Designing a minibinder against Altered inheritance of mitochondria protein 41

The target is Altered inheritance of mitochondria protein 41, mitochondrial, from Nakaseomyces.

Target sequence: MLRYSYTIAPRLRLVRYNSTIYNNVIGTLKKDLKEAMSTKDALKKTAIKSILSTIKNNEIDAKDKSLLDEYSLHDAFTKMVAQRNDSIKEFIANKRDDLAEKDKQEIEVINKYLKELPVSSAEDLKTKATEYLKQLQESEPNLQLKQLFGKVDWDALTKDWKASQKSIRTTIVSEFKNIFKS

Starting binder sequence: MSPFTLSDAISRFNQASPSDLDEIYQRLMAEMRRALRRLSSPRERRRLRDQYEQLAYLYLRYADD

Predicted structure:
């Protein structure tokens, strides 16, 4: 790639669809990696390298590059935390509490970047969905889930709730049963 | 399909001598590469790539030990 002329092989050129937020987060991660290497912070270095590797793999696997945005980063970081929580349980079960502690420390590093994303947490999203559905129940108590999804302005909701359409849909499905019993 | 579970990998690494650790890791990585070549579903390939990343991460955890 680096030795290739860009004028001759346009198919080797990456087509960038990423949001500004996405690119800024990657830039911050690369800057923080360089600092961690310079200060010999092994824990932060390992954590940031894992984050960048996960992002790169997601870029390679993505069918639609326009979906590489802050929501995709939030999903990736959330998955990384879940994986480390799983290994913590297994390390403790194998009497390796020392390795479990390293995982806990890496989770703190990952959560720092996750917290900075302008994306609603699962808890915040549940609260927004509950309030939304309760208002709908008051005006349309017999509303069915299929009818609800036909009424949703997804562009407005994703912007207002700071969440992907997939996350909002999943949360509404989950909360609908609790609120529209019958 | 995963060629191993998280618990199996940790058990093997936990019992390994330091000299055996890299060999165990390379065998598990080879099994995962073979499994990845057989999969066509994007969802299944992504799950296996996630386990790939977790295995590499576990190895680093034990190698630093």
């Amino acid at each position: 790639m680096l030795r290739y002329s860009y004028t001759i092989a346009p198919r080797l050129r990456l087509v960038r669809y990423n949001s500004t937020i996405y690119n800024n987060v990657i830039g911050t991660l690369k800057k923080d990696l360089k600092e961690a290497m310079s200060t010999k912070d092994a824990l932060k270095k390992t954590a940031i390298k894992s984050i960048l590797s996960t992002i790169k793999n997601n870029e390679i696997d993505a069918k639609d590059k326009s979906l590489l945005d802050e929501y995709s980063l939030h999903d990736a970081f959330t998955k990384m935390v879940a994986q480390r929580n799983d290994s913590i349980k297994e390390f403790i079960a194998n009497k390796r509490d020392d390795l479990a502690e390293k995982d806990k420390q890496e989770i703190e590093v990952i959560n720092k970047y996750l917290k900075e994303l302008p994306v609603s947490s699962a808890e915040d999203l549940k609260t927004k969905a509950t309030e939304y559905l309760k208002q709908l129940q008051e005006s349309e108590p017999n509303l069915q889930l299929k009818q609800l999804f036909g009424k949703v302005d997804w562009d407005a909701l994703t912007k207002d709730w700071k969440a992907s359409q997939k996350s909002i849909r999943t949360t509404i499905v989950s909360e609908f049963k609790n609120i529209f019993k019958s | 399909m995963s060629p191993f579970t998280l618990s199996d990998a940790i058990s093997r690494f936990n019992q390994a001598s330091p000299s055996d650790l890299d060999e165990i890791y390379q065998r598990l990585m080879a099994e995962m590469r073979r499994a990845l070549r057989r999969l066509s579903s994007p969802r299944e390939r992504r799950r296996l790539r996630d386990q790939y990343e977790q295995l590499a991460y576990l190895y680093l955890r034990y190698a630093d030990d």

All structures and binding effects described here are computed estimates, and none has been tested by experiment.

1. What does I10V do in the binder's first helix? Predicted affinity increases, and this design becomes the running best. Ile10 lies against the target's Glu90, Phe91 and Asn94, while valine, one carbon smaller, keeps Glu90 and Asn94 in this model. A compact branched side chain may sit more comfortably here, although the contacts alone do not explain the gain.

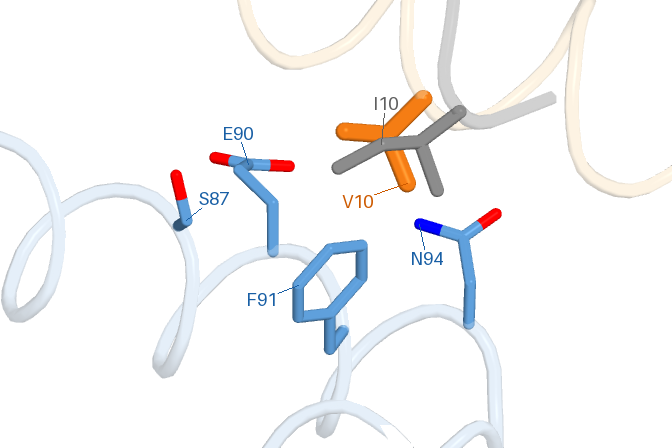
I10V beside target Glu90, Phe91 and Asn94, with the old side chain in gray, the new one in orange and target residues in blue. Throughout, dashed lines are the polar contacts of just the one model drawn; the description keeps to bonds found in a majority of the models.

2. How does Q54E fare in the third helix? It is predicted to be strongly deleterious and is dropped. Binder Gln54 rests against target Gln83 and hydrogen-bonds to its backbone, but with glutamate no reliable binding arrangement emerges. Glutamate has nearly the same shape, so the likely cause is chemical: it cannot donate a hydrogen bond to a backbone carbonyl, and it brings negative charge near the target's Asp86.

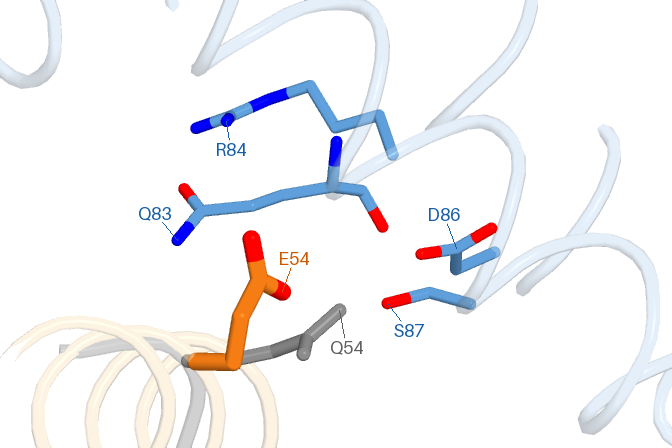
Q54E laid onto the earlier design's pose, with target Gln83, Arg84, Asp86 and Ser87.

3. What follows from S7K, back in the first helix? The substitution is predicted to be neutral, so serine stays. Binder Ser7 hydrogen-bonds to target Glu90, whereas lysine simply lies against that residue. Opposite charges might seem a natural match, but no salt bridge appears, and one modest contact seems to replace another.

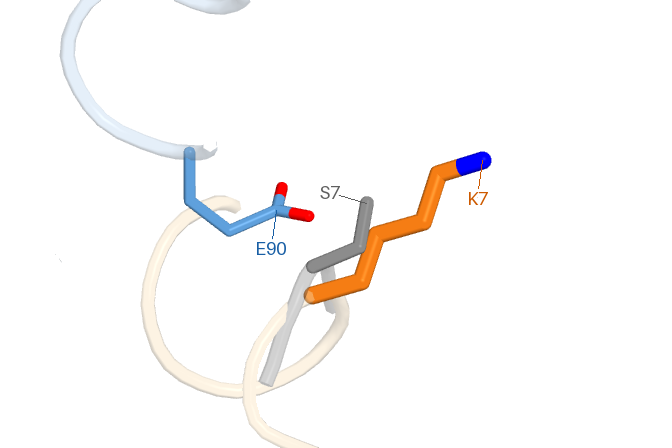
S7K next to target Glu90.

4. What happens with P42K/Y57R, both in the third helix? Predicted affinity increases, and the pair enters the running best. Binder Tyr57 lies against target Arg84 and Asp103, hydrogen-bonding to the latter. Arginine makes a salt bridge with Asp103 and adds a hydrogen bond to target Ser87, while still resting on Arg84 despite their shared charge. Lys42 only grazes target Asp61 and Lys63, where proline has no stable contact, and binder Asp50 loses a backbone hydrogen bond with target Gln83. Arg57 offers the more obvious explanation, but the two substitutions are not tested apart.

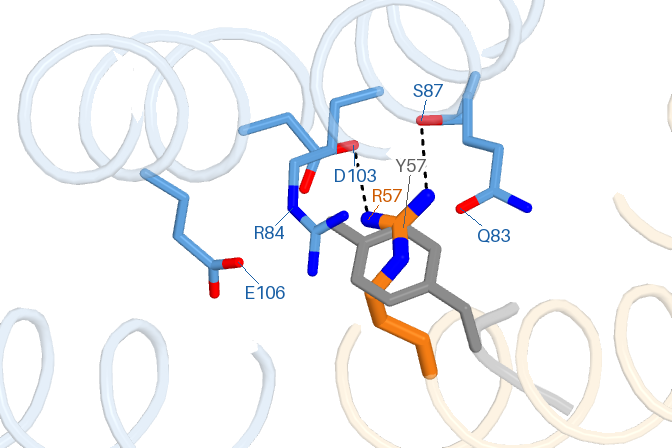
Y57R among target Gln83, Arg84, Ser87, Asp103 and Glu106.

5. Where does R57S/Y62M lead, again in the third helix? Predicted affinity decreases sharply, and neither substitution is kept. Ser57 hydrogen-bonds to target Arg84 but gives up arginine's links to Ser87 and Asp103. Met62 touches target Phe91 and Leu99, as tyrosine does, yet binder Arg61 slips off Phe91 and Lys102. New contacts from binder Asn14 to target Arg96 and from binder Glu53 to target Lys79 evidently do not compensate. The missing salt bridge to Asp103, the missing aromatic ring, or both could be responsible.

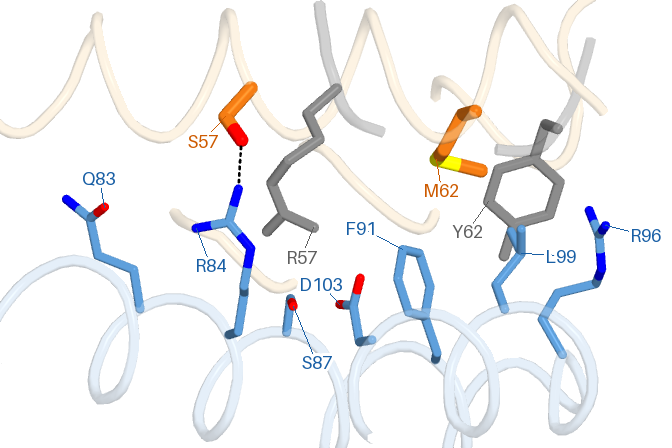
R57S/Y62M with target Arg84, Ser87, Phe91, Leu99 and Asp103.

6. Does V10A/D50E, spanning the first and third helices, change anything? Predicted affinity is about the same, and the running best stands. Binder Val10, which in this comparison reaches target Glu90, Phe91 and Asn94, gives way to an alanine that touches only Glu90. Glu50 preserves aspartate's salt bridge to target Lys79. Both positions appear to allow some variation in length, though opposing effects could be cancelling.

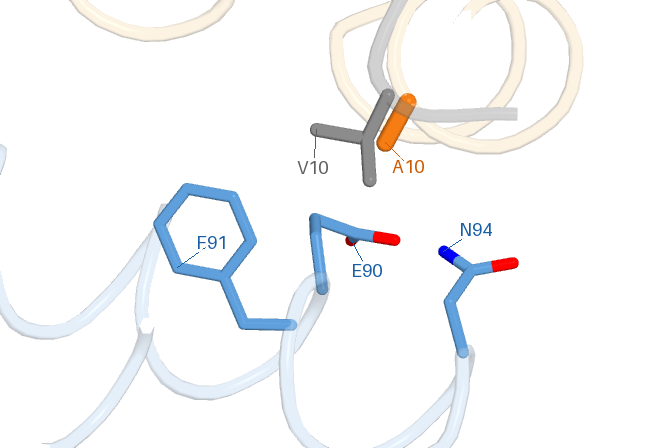
V10A near target Glu90, Phe91 and Asn94.

7. What comes of E53R/L58I in the middle of the third helix? The pair is predicted to be beneficial and is carried forward. Binder Glu53 hydrogen-bonds to target Asn57, and arginine lies against that residue instead. Ile58 retains leucine's contact with target Phe91 and also reaches Ser87, while binder Val10 loses touch with target Asn94. Isoleucine branches closer to the backbone and may fit this surface more snugly, but neither substitution can be credited alone.

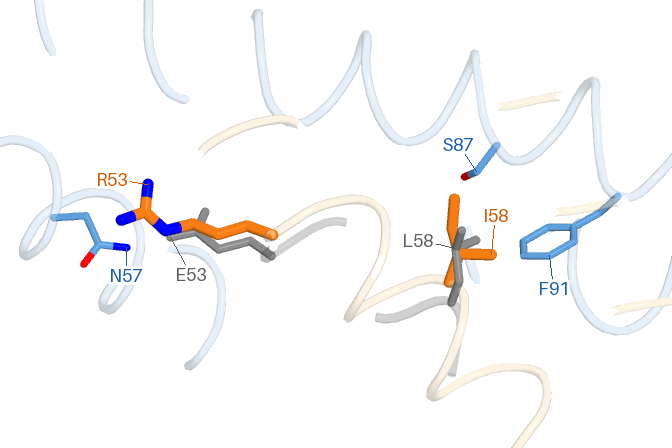
E53R/L58I with target Asn57, Ser87 and Phe91.

8. How does the design respond to N14S/I58F, in the first and third helices? Predicted affinity decreases, so both are set aside. Binder Ser14 still meets target Asn94, and Phe58 touches the same Ser87 and Phe91 as isoleucine. Binder Gln54, however, exchanges its hydrogen bond to the backbone of target Gln83 for one to the side chain. The bulky ring may nudge the helix, or serine may replace asparagine poorly; the contacts do not settle which.

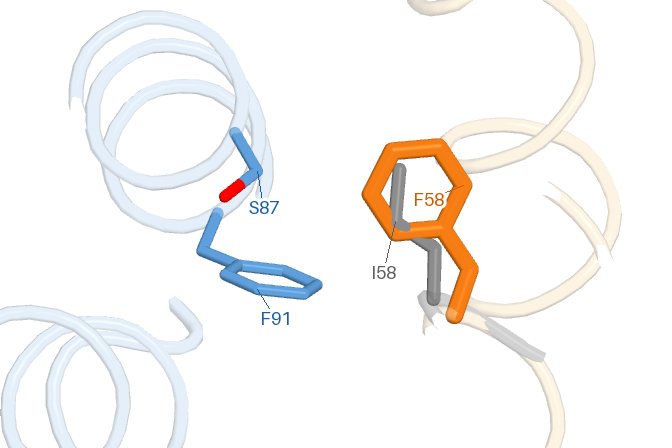
I58F beside target Ser87 and Phe91.

9. What is the effect of R49K/R57E along the third helix? This combination is predicted to be deleterious, and both arginines stay. Binder Arg49 only brushes target Asp61, and lysine finds no lasting partner. Glu57 forms a salt bridge with target Arg84 and a hydrogen bond to target Ser50, but abandons Ser87 and Asp103. Turning a like-charge neighbor into a partner looks attractive, yet the result suggests that the links to Asp103 and Ser87 are worth more.

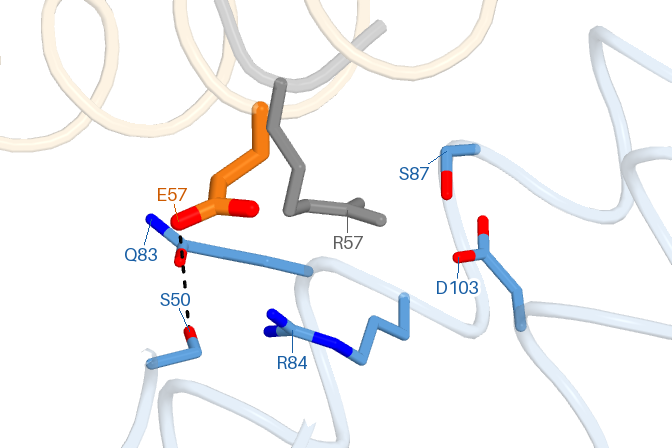
R57E with target Ser50, Arg84, Ser87 and Asp103.

10. What does V10E bring to the first helix? Predicted affinity decreases steeply, and valine is retained. Binder Val10 rests on target Glu90, whereas the glutamate variant cannot be placed on the target with confidence. Repulsion between the acidic side chains is a plausible cause, along with the cost of shielding a charge from water beside target Phe91.

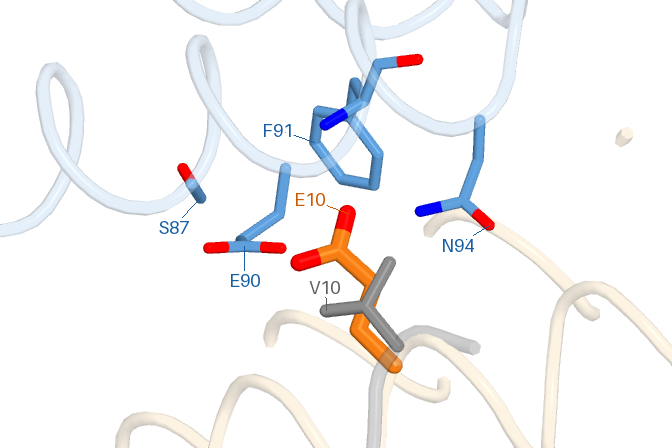
V10E laid onto the earlier design's pose, with target Ser87, Glu90, Phe91 and Asn94.

11. And N14H/Y62Q, in the first helix and near the end of the third? The pair is predicted to be highly deleterious and is discarded. Binder His14 keeps asparagine's contact with target Asn94, adds a hydrogen bond to its backbone and reaches Arg96. Gln62 still meets target Phe91 and Leu99, so these contacts do not account for the loss. A polar amide probably covers those hydrophobic residues less well than tyrosine's ring, although histidine may share the blame.

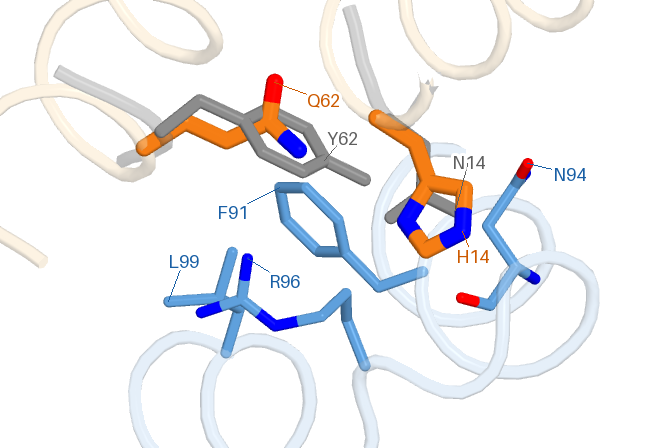
N14H/Y62Q with target Phe91, Asn94, Arg96 and Leu99.

12. What does Y62D do on its own? It causes a large decrease in predicted affinity, and tyrosine remains. Binder Tyr62 covers target Phe91 and Leu99, but with aspartate the model finds no dependable pose. A short, charged side chain is a poor match for a hydrophobic patch. Together with the methionine and glutamine variants, each of which has an accompanying substitution, this suggests that the position needs a broad aromatic surface.

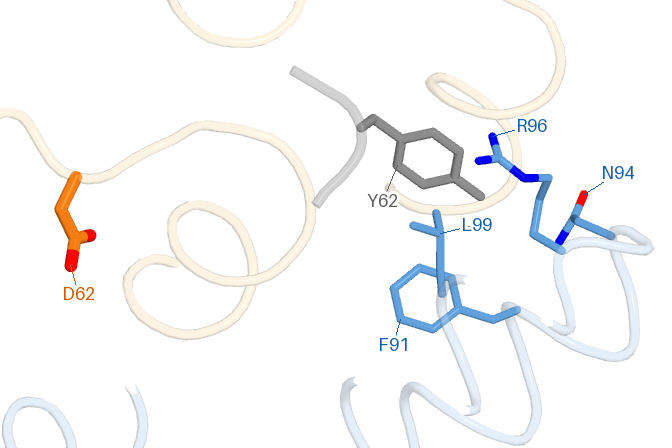
Y62D laid onto the earlier design's pose, with target Phe91, Asn94, Arg96 and Leu99.

13. Does A30R, in the second helix, matter? Its predicted effect is neutral, and it is not adopted. Neither alanine nor arginine at this binder position makes a lasting contact with the target. Elsewhere, binder Lys42 is no longer close to the similarly charged target Lys63, with no evident benefit. Position 30 appears too remote to shape the interface.

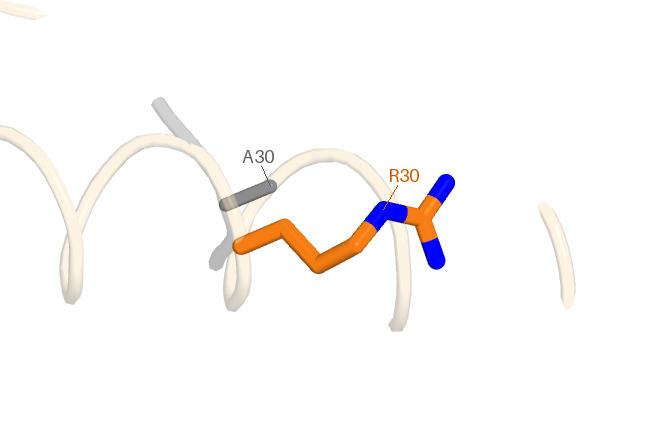
A30R, with no target residue near enough to be drawn.

14. How about D65T, at the binder's C-terminus? Predicted affinity is essentially unchanged, leaving aspartate in place. Binder Asp65 forms a salt bridge with target Arg96 but also sits near the negative Asp98. Threonine only skims those residues and Leu99. Removing an attraction and a repulsion together may balance out, or this loop end may simply contribute little.

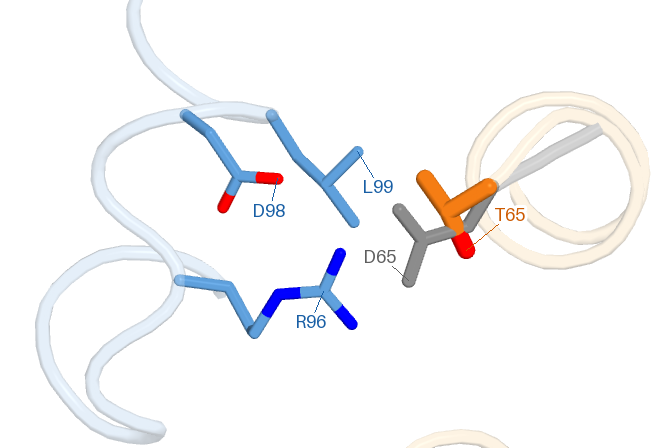
D65T near target Arg96, Asp98 and Leu99.

15. What results from V10I/R46M, in the first and third helices? The pair is predicted to be neutral and is not carried forward. Binder Ile10 extends beyond target Glu90 to Phe91 and Asn94, and Met46 settles against target Asp61, which arginine hardly reaches. Binder Leu6 and Asp50 gain contacts with target Ser87 and Gln83, respectively. Meanwhile binder Ile58 loses Ser87, and Gln54 shifts its hydrogen bond from the backbone of Gln83 to the side chain. These gains and losses may offset each other, and valine's advantage in step 1 may depend on its surroundings.

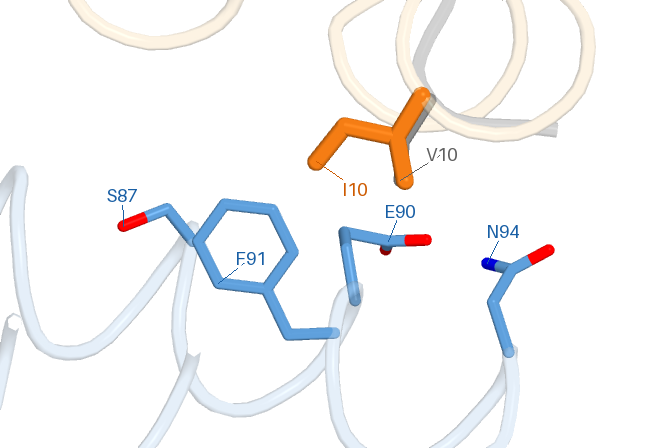
V10I with target Ser87, Glu90, Phe91 and Asn94.

16. What happens when the first helix takes S11G/N14V? Predicted affinity decreases markedly, and both substitutions are dropped. Binder Gly11 grazes target Asn94 just as serine does, and Val14 lies against it just as asparagine does, so the contacts leave the result unexplained. Glycine can loosen a helix, while valine puts a branched, nonpolar group against a polar neighbor.

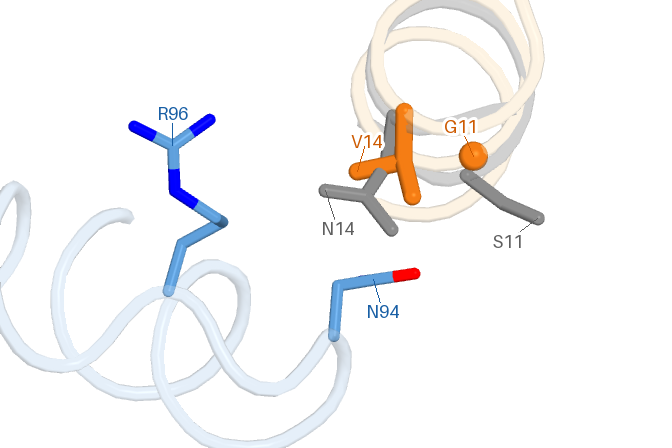
S11G/N14V beside target Asn94 and Arg96.

17. What if the pairing is S11G/R49H? This is predicted to be neutral, and the running best is unchanged. Binder Gly11 again only brushes target Asn94, and His49 gives up arginine's faint contact with target Asp61. Because glycine is tolerated here, N14V becomes the likelier cause of the loss in step 16. Position 49 also seems permissive, which points to R57E as the main cost in step 9.

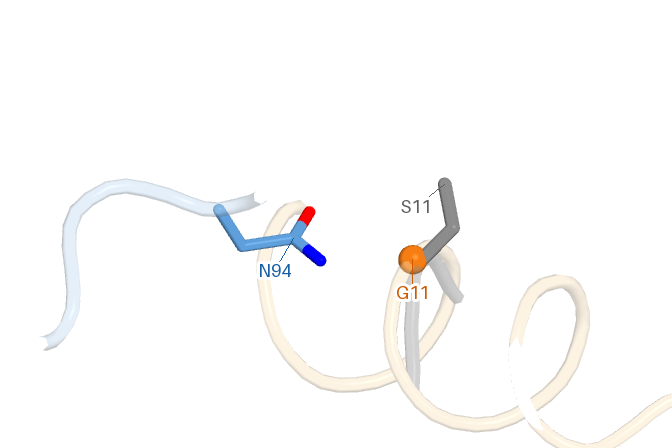
S11G next to target Asn94.

The best design overall comes from step 7 and carries I10V/P42K/E53R/Y57R/L58I. Its predicted affinity is far higher than that of the starting binder, and its interface is modelled with confidence.

Final binder sequence: MSPFTLSDAVSRFNQASPSDLDEIYQRLMAEMRRALRRLSSKRERRRLRDQYRQLARIYLRYADD

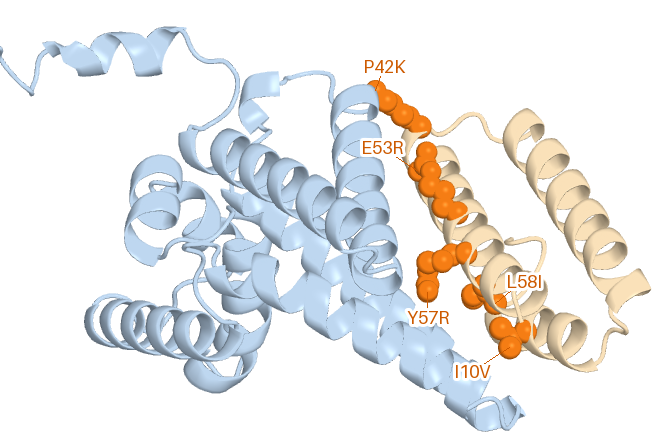
The final complex, with the target in pale blue, the binder in pale orange and side chains that differ from the start as orange spheres.

What does this target want from a binder? The predictions favor a third helix that combines hydrophobic cover with well-placed polar groups. Binder Tyr62 supplies an aromatic ring over target Phe91 and Leu99, and Ile58 fits a branched side chain against Ser87 and Phe91. Binder Gln54 offers a neutral amide to the backbone of target Gln83. Long, positive side chains suit the target's acidic patch: binder Arg57 pairs with Asp103, and Arg61, though never varied, pairs with both Asp103 and Glu106. An acidic residue at binder position 50 meets target Lys79.

On the first helix, the predictions favor a small to medium nonpolar residue at position 10, beside target Glu90, and asparagine at position 14, beside target Asn94. Binder positions 7, 11, 30, 46, 49 and 65 appear more forgiving of the substitutions tried.

The clearest thing to avoid is an acidic residue at binder position 10, 54 or 62, each of which alone causes a large predicted loss. On evidence from paired substitutions, the predictions also disfavor serine or glutamate at 57, methionine or glutamine at 62 and valine at 14, and less certainly phenylalanine at 58. Throughout, they favor side chains whose chemistry suits their neighbors, and added contact alone does not ensure higher predicted affinity.